# A nanobody against a YdhG-like domain-containing protein

The target, a bacterial YdhG-like domain-containing protein: MTIIANYIRQQPQHQTQLTEIYQAILAVVPQETTEKIAYGMPTFYLNGNLVHFAAAKQHLGFYPTPSAIQRFSKELRPFKTSKGAIQFPYTQELPLSLIQEIVKFRVQENMKTGSH

The starting nanobody: QVQLQESGGGLVQAGGSLRLSCAASGRSIRPLALGWYRQAPGKEREFVATINLIEITDYADSVKGRFTISRDNAKNTVYLQMNSLKPEDTAVYYCAATYKPTSGNPRPEYFWDYWGQGTQVTVSS

Co-folded model of the target and the binder:
Amino acid sequence: MTIIANYIRQQPQHQTQLTEIYQAILAVVPQETTEKIAYGMPTFYLNGNLVHFAAAKQHLGFYPTPSAIQRFSKELRPFKTSKGAIQFPYTQELPLSLIQEIVKFRVQENMKTGSH
Amino acid sequence: QVQLQESGGGLVQAGGSLRLSCAASGRSIRPLALGWYRQAPGKEREFVATINLIEITDYADSVKGRFTISRDNAKNTVYLQMNSLKPEDTAVYYCAATYKPTSGNPRPEYFWDYWGQGTQVTVSS
């Protein structure tokens, strides 16, 4: 069992949506992408931190970096955002296709920069 | 995409055990839900067991306590440990996988995107 899968199993209240975002990210990242905890959050790692996500009380937090939020600003209009974070309310379906496009963008960024 | 190949079937006496393996190739099983189905001659394919990507499992009532599904993501393989086998367990056993949302353990056949070719299990009395 991976470190992110274990985190999700300990969150039964929001396990469905946490599993959905976890699956969506896994489906589009390269096989060499690894999992860890960074900043207390489930983190995907590929040549550096790739994306993070975490359960909060009212929303699922997604942290794809400020560059991704700027790049997808039009698509993100329906959601609350800050400099590096996107809030997905638990009361709504996750925008899985948009999340996957954001992750693909982050994969390209980390692969272009090489080592960090 | 994902190719699935079952192995470990064979002839076994009632009360015996077998372990089925399903090796995946082409892609990682990490983001997949995985399952086992079986089909006896002249019958519809029936649900046996599922395991999702966070290792929550589900079983048909007829196999609970006797069968155990597991996954090894590092070996890209899913297993079915079958204990206390009965003649009514005789069937072709199929491995299945899906990328569809895994917020549960799906049982309907149409939910699964990929299927293996099957392995025969025969339980003699």

The site was a largely helical surface with adjoining loops. The binder's CDR2 rested against target residues from Ala5 to Gln23, CDR1 met target Gln23, Leu26 and Glu35, and CDR3 lay beside target Glu20 and Gln23. Numbering is sequential along each chain and follows no antibody scheme.

All structures, and all judgments of stronger, weaker or unchanged binding, were computed rather than measured. Each variant was made from, and compared with, the best design so far, called the incumbent.

## CDR2 and CDR3 along the helices

The pair L53A and E55D was predicted to diminish binding. Binder Leu53 had rested against target Thr19, Tyr22 and Gln23, while Glu55 only grazed target Met1 and Arg9. The variant could not be placed reliably. Losing leucine's nonpolar bulk was a plausible cause, but the mutations were not separated.

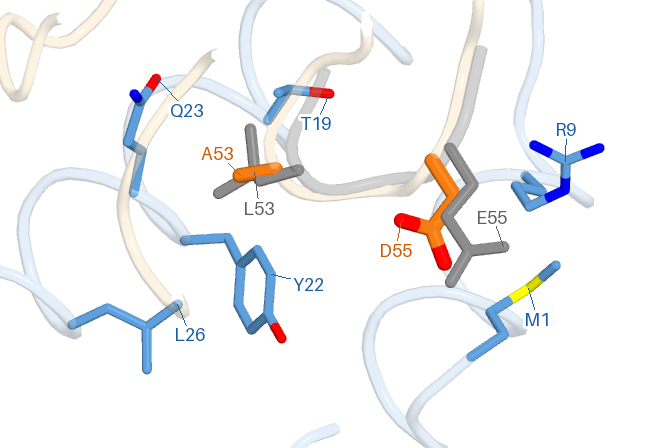
L53A and E55D, with old side chains gray, new ones orange, and target Met1, Arg9, Thr19, Tyr22, Gln23 and Leu26 blue. Only one of the repeated predictions is pictured each time, with dashes for its possible hydrogen bonds; the text goes by what most predictions agree on, which may be fewer bonds.

Combining E55D, Y99N and T102S diminished predicted binding. Binder Tyr99 had made a backbone hydrogen bond to target Gln23, whereas Glu55 and Thr102 were marginal contacts. No dependable complex emerged. Asparagine keeps the same backbone groups, so any harm at position 99 may have come through loop shape.

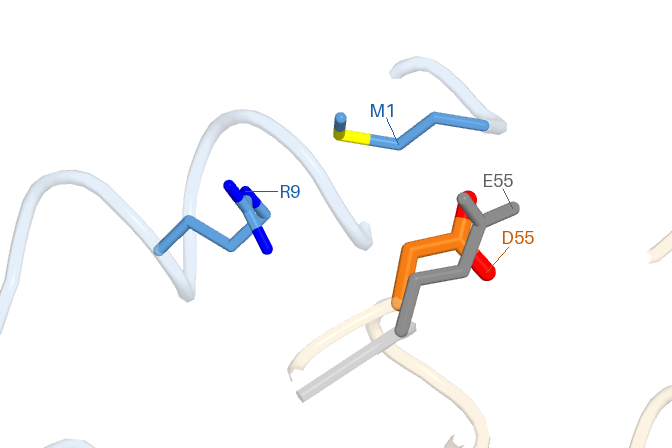
E55D beside target Met1 and Arg9.

S103Y alone was predicted to diminish binding. The binder's small serine had sat against target Glu20, and with tyrosine the binding geometry became uncertain. The aromatic ring may have needed more room than this spot offered.

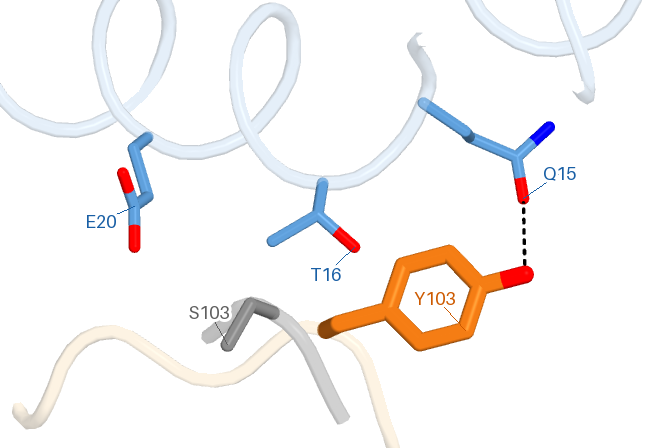
S103Y near target Gln15, Thr16 and Glu20.

## The CDR1 and CDR2 flanks

With R30G, computed binding diminished. Binder Arg30 had formed a salt bridge with target Glu35, and the variant found no convincing placement. Glycine removes both charge and reach while loosening the backbone, any of which could have mattered.

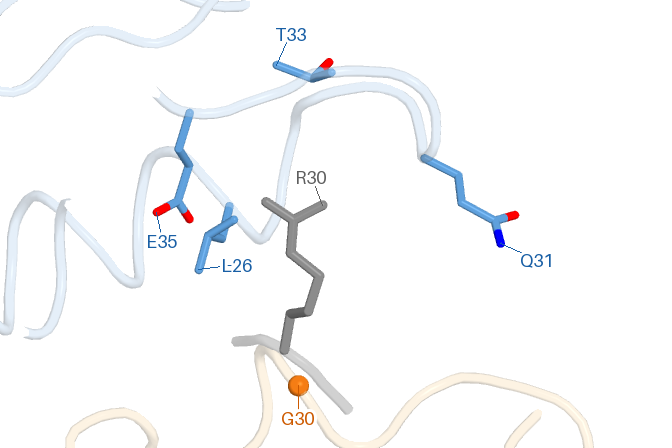
R30G with target Leu26, Gln31, Thr33 and Glu35.

The mutation I56E was expected to diminish binding. Binder Ile56 had leaned on target Gln15, but the glutamate's contacts could not be established. A carboxylate is costly to withdraw from water unless it finds a polar partner, which it may have lacked in this background.

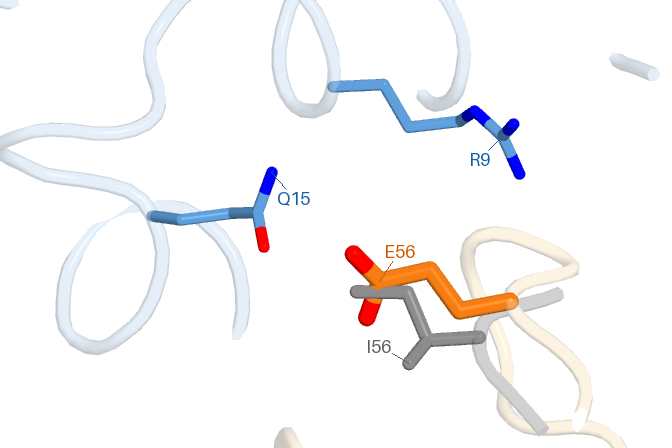
I56E beside target Arg9 and Gln15.

Together, P31Y, L53T and T102S were predicted to diminish binding. Binder Pro31 had touched target Leu26 and made a backbone hydrogen bond to Gln23, a residue also met by binder Leu53 and, faintly, Thr102. The new complex was too uncertain to interpret. Extra bulk at position 31 and extra polarity at 53 were both possible causes.

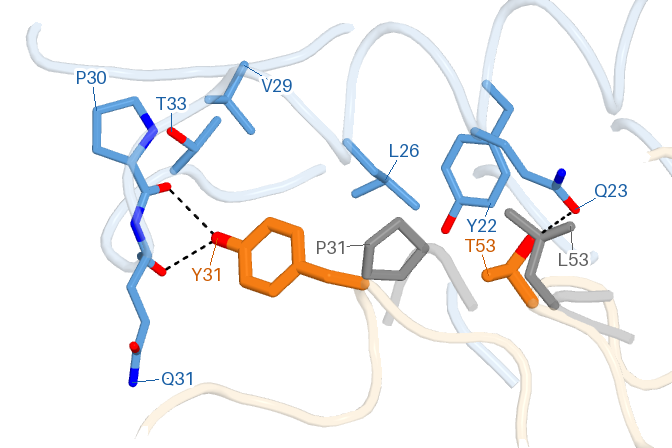
P31Y and L53T among target Tyr22, Gln23, Leu26 and nearby loop residues.

## CDR1 and the target loop

P31A was predicted to boost binding greatly, and this variant became the incumbent. Binder Ala31 kept proline's backbone hydrogen bond to target Gln23 and its contact with Leu26. The difference appeared next door: binder Arg30 gave up its salt bridge to target Glu35, settled against Leu26, and gained hydrogen bonds to the backbone of target Pro30 and Gln31. Removing proline's ring may have let CDR1 adjust without adding bulk. A mutation can thus matter through a neighbour while its own contacts stay the same.

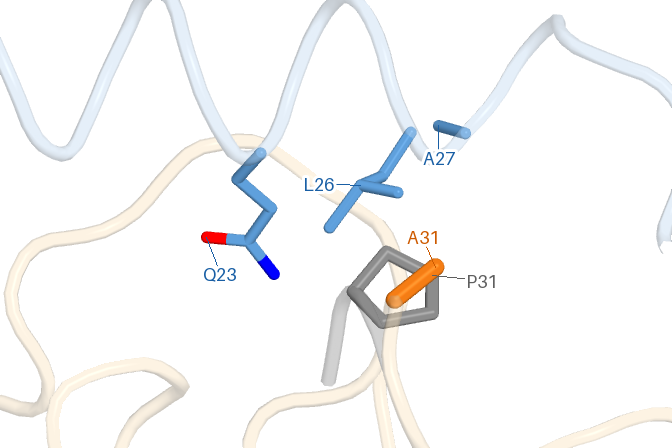
P31A with target Gln23, Leu26 and Ala27.

A variant carrying R30F, T102V and S103I sharply diminished predicted binding. Binder Arg30 had been hydrogen bonded to the backbone of target Pro30, Gln31 and Thr33. In CDR3, Thr102 had made a backbone hydrogen bond to target Gln23, and Ser103 had skimmed target Thr16. No trustworthy arrangement remained. Phenylalanine's side chain cannot donate hydrogen bonds to carbonyls, a likely liability, although the CDR3 mutations may have contributed.

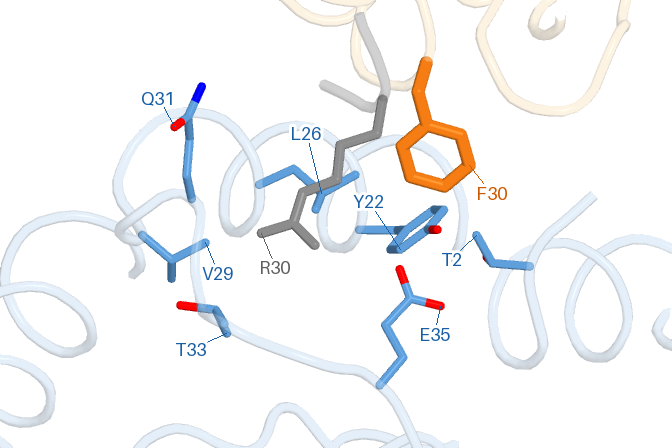
R30F among target residues including Leu26, Val29, Gln31, Thr33 and Glu35.

## Around target Tyr22, Gln23 and Leu26

A33N with L53V boosted predicted binding, and both were carried forward. Binder Asn33, like the alanine before it, only brushed target Gln23, and Val53 kept leucine's contacts with target Tyr22 and Gln23. Elsewhere, binder Arg30 gained packing against target Gln31 and binder Ala31 against target Ala27, while binder Thr98 lost a backbone hydrogen bond to Gln23. The shorter, still nonpolar valine may have let CDR1 sit closer, but neither mutation could be credited alone.

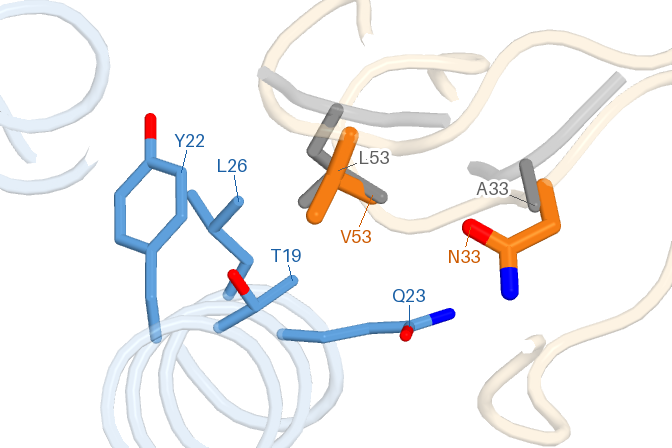
A33N and L53V near target Thr19, Tyr22, Gln23 and Leu26.

Modelled binding diminished with R30S. Binder Arg30 had lain against target Leu26 and Gln31 while hydrogen bonding to the loop backbone, whereas serine scarcely reached Leu26. Alongside the glycine variant, this suggested that the position needed arginine's length as well as its hydrogen bond donors.

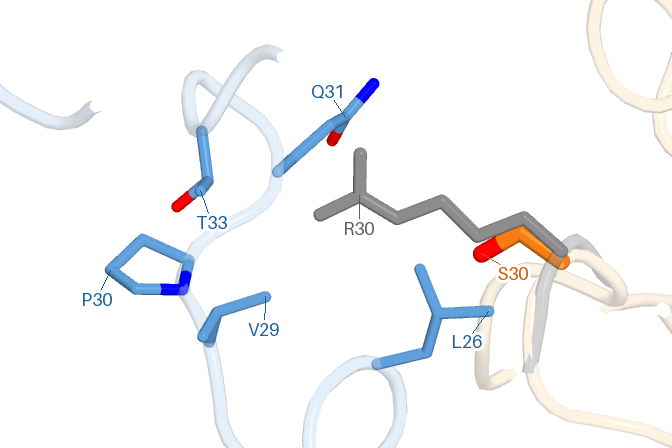
R30S with target Leu26, Val29, Pro30, Gln31 and Thr33.

## The helical face and its edge at target Ala27

R27M and I54L together were predicted to diminish binding. Binder Arg27 had hydrogen bonded to the backbone of target Ala27, but methionine made no lasting contact. Binder Ile54 had nestled among target Ala5, Ile8, Arg9, Gln15, Thr19 and Tyr22. Leucine retained most of this, including a backbone hydrogen bond to Arg9, but lost the packing against that residue, and binder Glu55 lost its packing against target Met1. Either mutation could have been responsible.

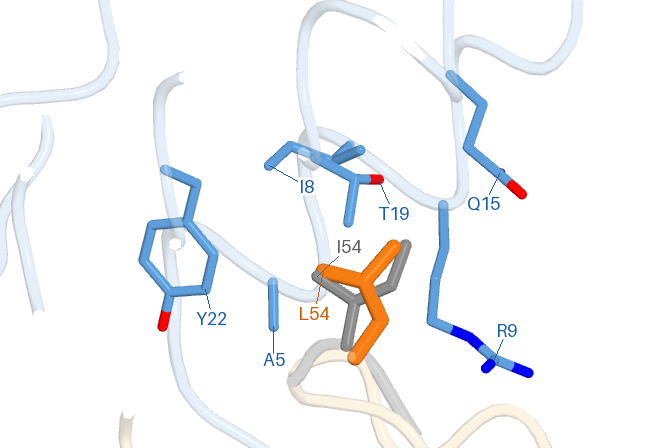
I54L among target Ala5, Ile8, Arg9, Gln15, Thr19 and Tyr22.

Pairing R27K with A31S diminished computed binding. Binder Lys27 only grazed target Ala27, without arginine's hydrogen bond, while Ser31 preserved alanine's contacts with target Gln23, Leu26 and Ala27. Positive charge alone may not have substituted for arginine's guanidinium group, or serine's hydroxyl may have suited its nonpolar neighbours poorly.

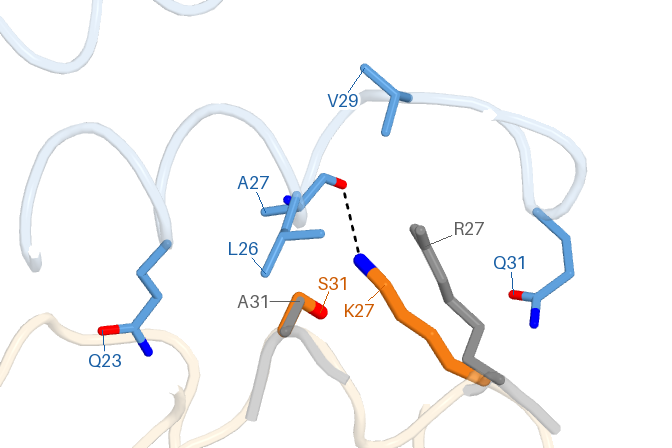
R27K and A31S near target Gln23, Leu26, Ala27, Val29 and Gln31.

The combination of S28Y, Y99F and P101S was predicted to boost binding and became the incumbent. Binder Ser28 had made no persistent contact, whereas Tyr28 spread across target Ala27, Val28 and Val29. Binder Phe99 kept the backbone hydrogen bond to target Gln23 but no longer pressed on Ala27. Binder Ser101 only skimmed target Glu20 and Gln23, where proline had rested against Glu20, and binder Arg30 lost its packing against target Gln31. An aromatic ring covering a nonpolar patch was the most plausible gain, though no variant isolated it.

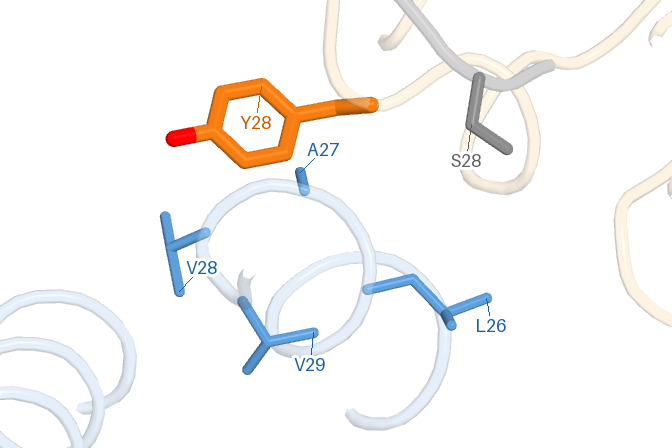
S28Y beside target Leu26, Ala27, Val28 and Val29, with the old binder laid onto the new pose.

With A31F and E55K, predicted binding diminished steeply. Binder Ala31 had fitted against target Leu26 and Ala27, while Glu55 had touched target Met1 and made a backbone hydrogen bond to Arg9. The variant had no well-defined placement. Phenylalanine might have crowded the helix, as tyrosine might have earlier, and lysine might have been repelled by target Arg9.

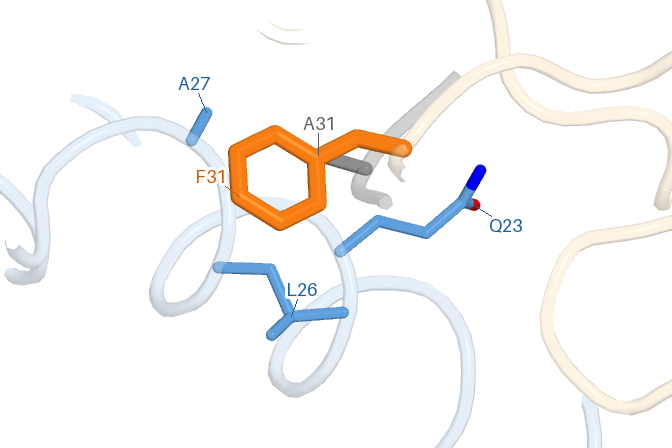
A31F with target Gln23, Leu26 and Ala27.

## CDR2 near target Arg9 and Gln15

I54F was predicted to diminish binding greatly. Binder Phe54 still met target Ala5, Ile8, Thr19 and Tyr22, but lost isoleucine's packing with Arg9 and Gln15 and the backbone hydrogen bond to Arg9. The effects spread: binder Tyr28 slipped off target Ala27 and Val28, and binder Glu55 off Met1. New contacts, from binder Tyr28 and Arg30 to target Gln31 and from binder Phe99 to target Ala27, did not compensate. The larger ring seemed to have shifted the whole nanobody.

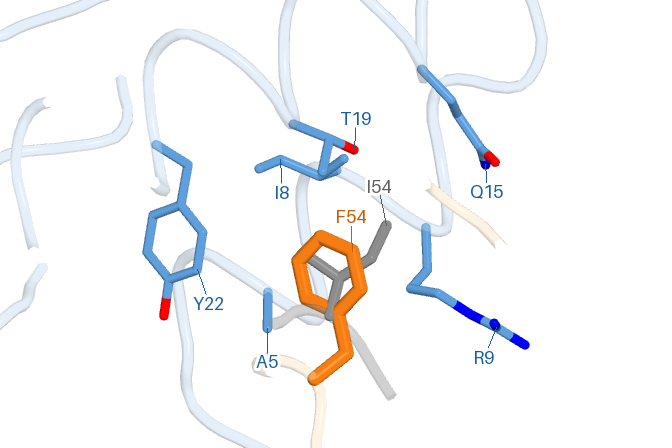
I54F among target Ala5, Ile8, Arg9, Gln15, Thr19 and Tyr22.

For I54N, modelled binding was greatly diminished. Binder Asn54 gained a hydrogen bond to target Thr19, but its packing shrank to Ile8 and Thr19, and the backbone hydrogen bond to Arg9 disappeared. A polar amide apparently could not replace a branched hydrocarbon in this pocket, even with a hydrogen bond partner available.

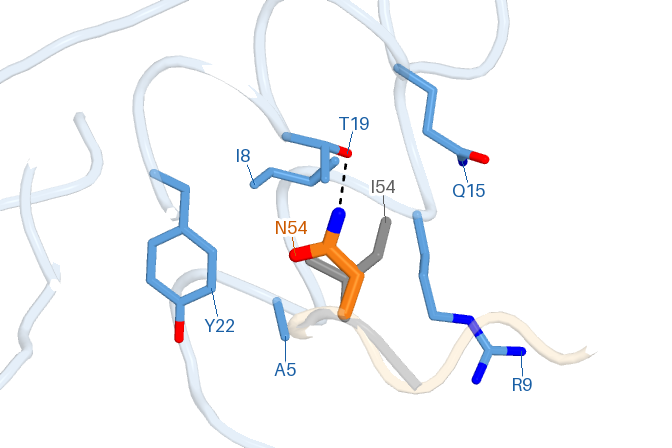
I54N with target Ala5, Ile8, Arg9, Gln15, Thr19 and Tyr22.

I56E, now made in the current incumbent, left predicted binding about the same and was not carried forward. Binder Ile56 only brushed target Arg9 and Gln15 here, and glutamate formed a hydrogen bond to Gln15. The same mutation had diminished predicted binding in the starting design, where isoleucine lay more firmly against Gln15. There was probably less packing to lose now, and a polar partner to offset the cost.

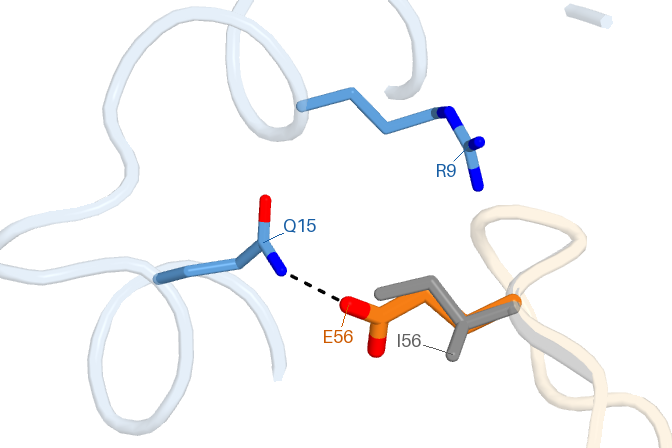
I56E next to target Arg9 and Gln15.

## The whole interface

The best design carried S28Y, P31A, A33N, L53V, Y99F and P101S. It was predicted to bind far better than the start, with a confidently modelled interface.

Its sequence: QVQLQESGGGLVQAGGSLRLSCAASGRYIRALNLGWYRQAPGKEREFVATINVIEITDYADSVKGRFTISRDNAKNTVYLQMNSLKPEDTAVYYCAATFKSTSGNPRPEYFWDYWGQGTQVTVSS

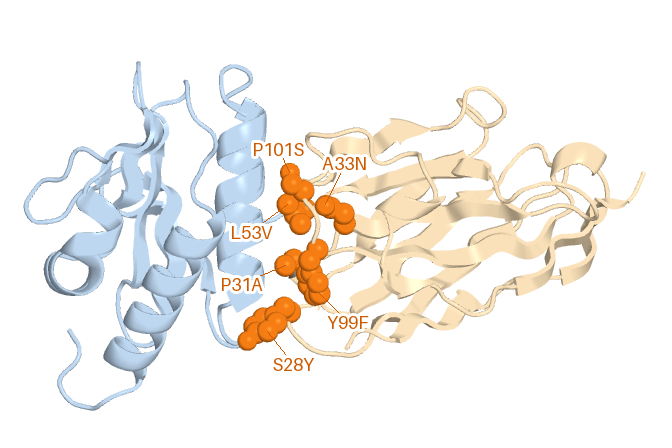
The final complex, with the target pale blue, the binder pale orange, and side chains that differ from the start as orange spheres.

The predictions favored a binder that held the target's helices with CDR2 and the adjoining loop with CDR1. In CDR2, they preferred isoleucine at position 54, filling the pocket around target Ile8, Thr19 and Tyr22, and strongly disfavored phenylalanine or asparagine there. A modest aliphatic side chain, valine in the best design, suited position 53 against target Tyr22 and Gln23. Binder Glu55 lay beside target Met1 and Arg9, though it was never varied alone, and tolerance at position 56 depended on the background.

In CDR1, the predictions favored arginine at 30 to reach the target loop's backbone, and alanine at 31 in place of proline. Combined mutations gave less direct support for tyrosine at 28 over the nonpolar patch and arginine at 27. CDR3 supplied a backbone hydrogen bond from position 99 to target Gln23, with either tyrosine or phenylalanine. The clearest things to avoid were shortening binder Arg30 and replacing Ile54. Tyrosine at binder position 103 was also unfavorable in the starting design, and large rings at 31 probably were too.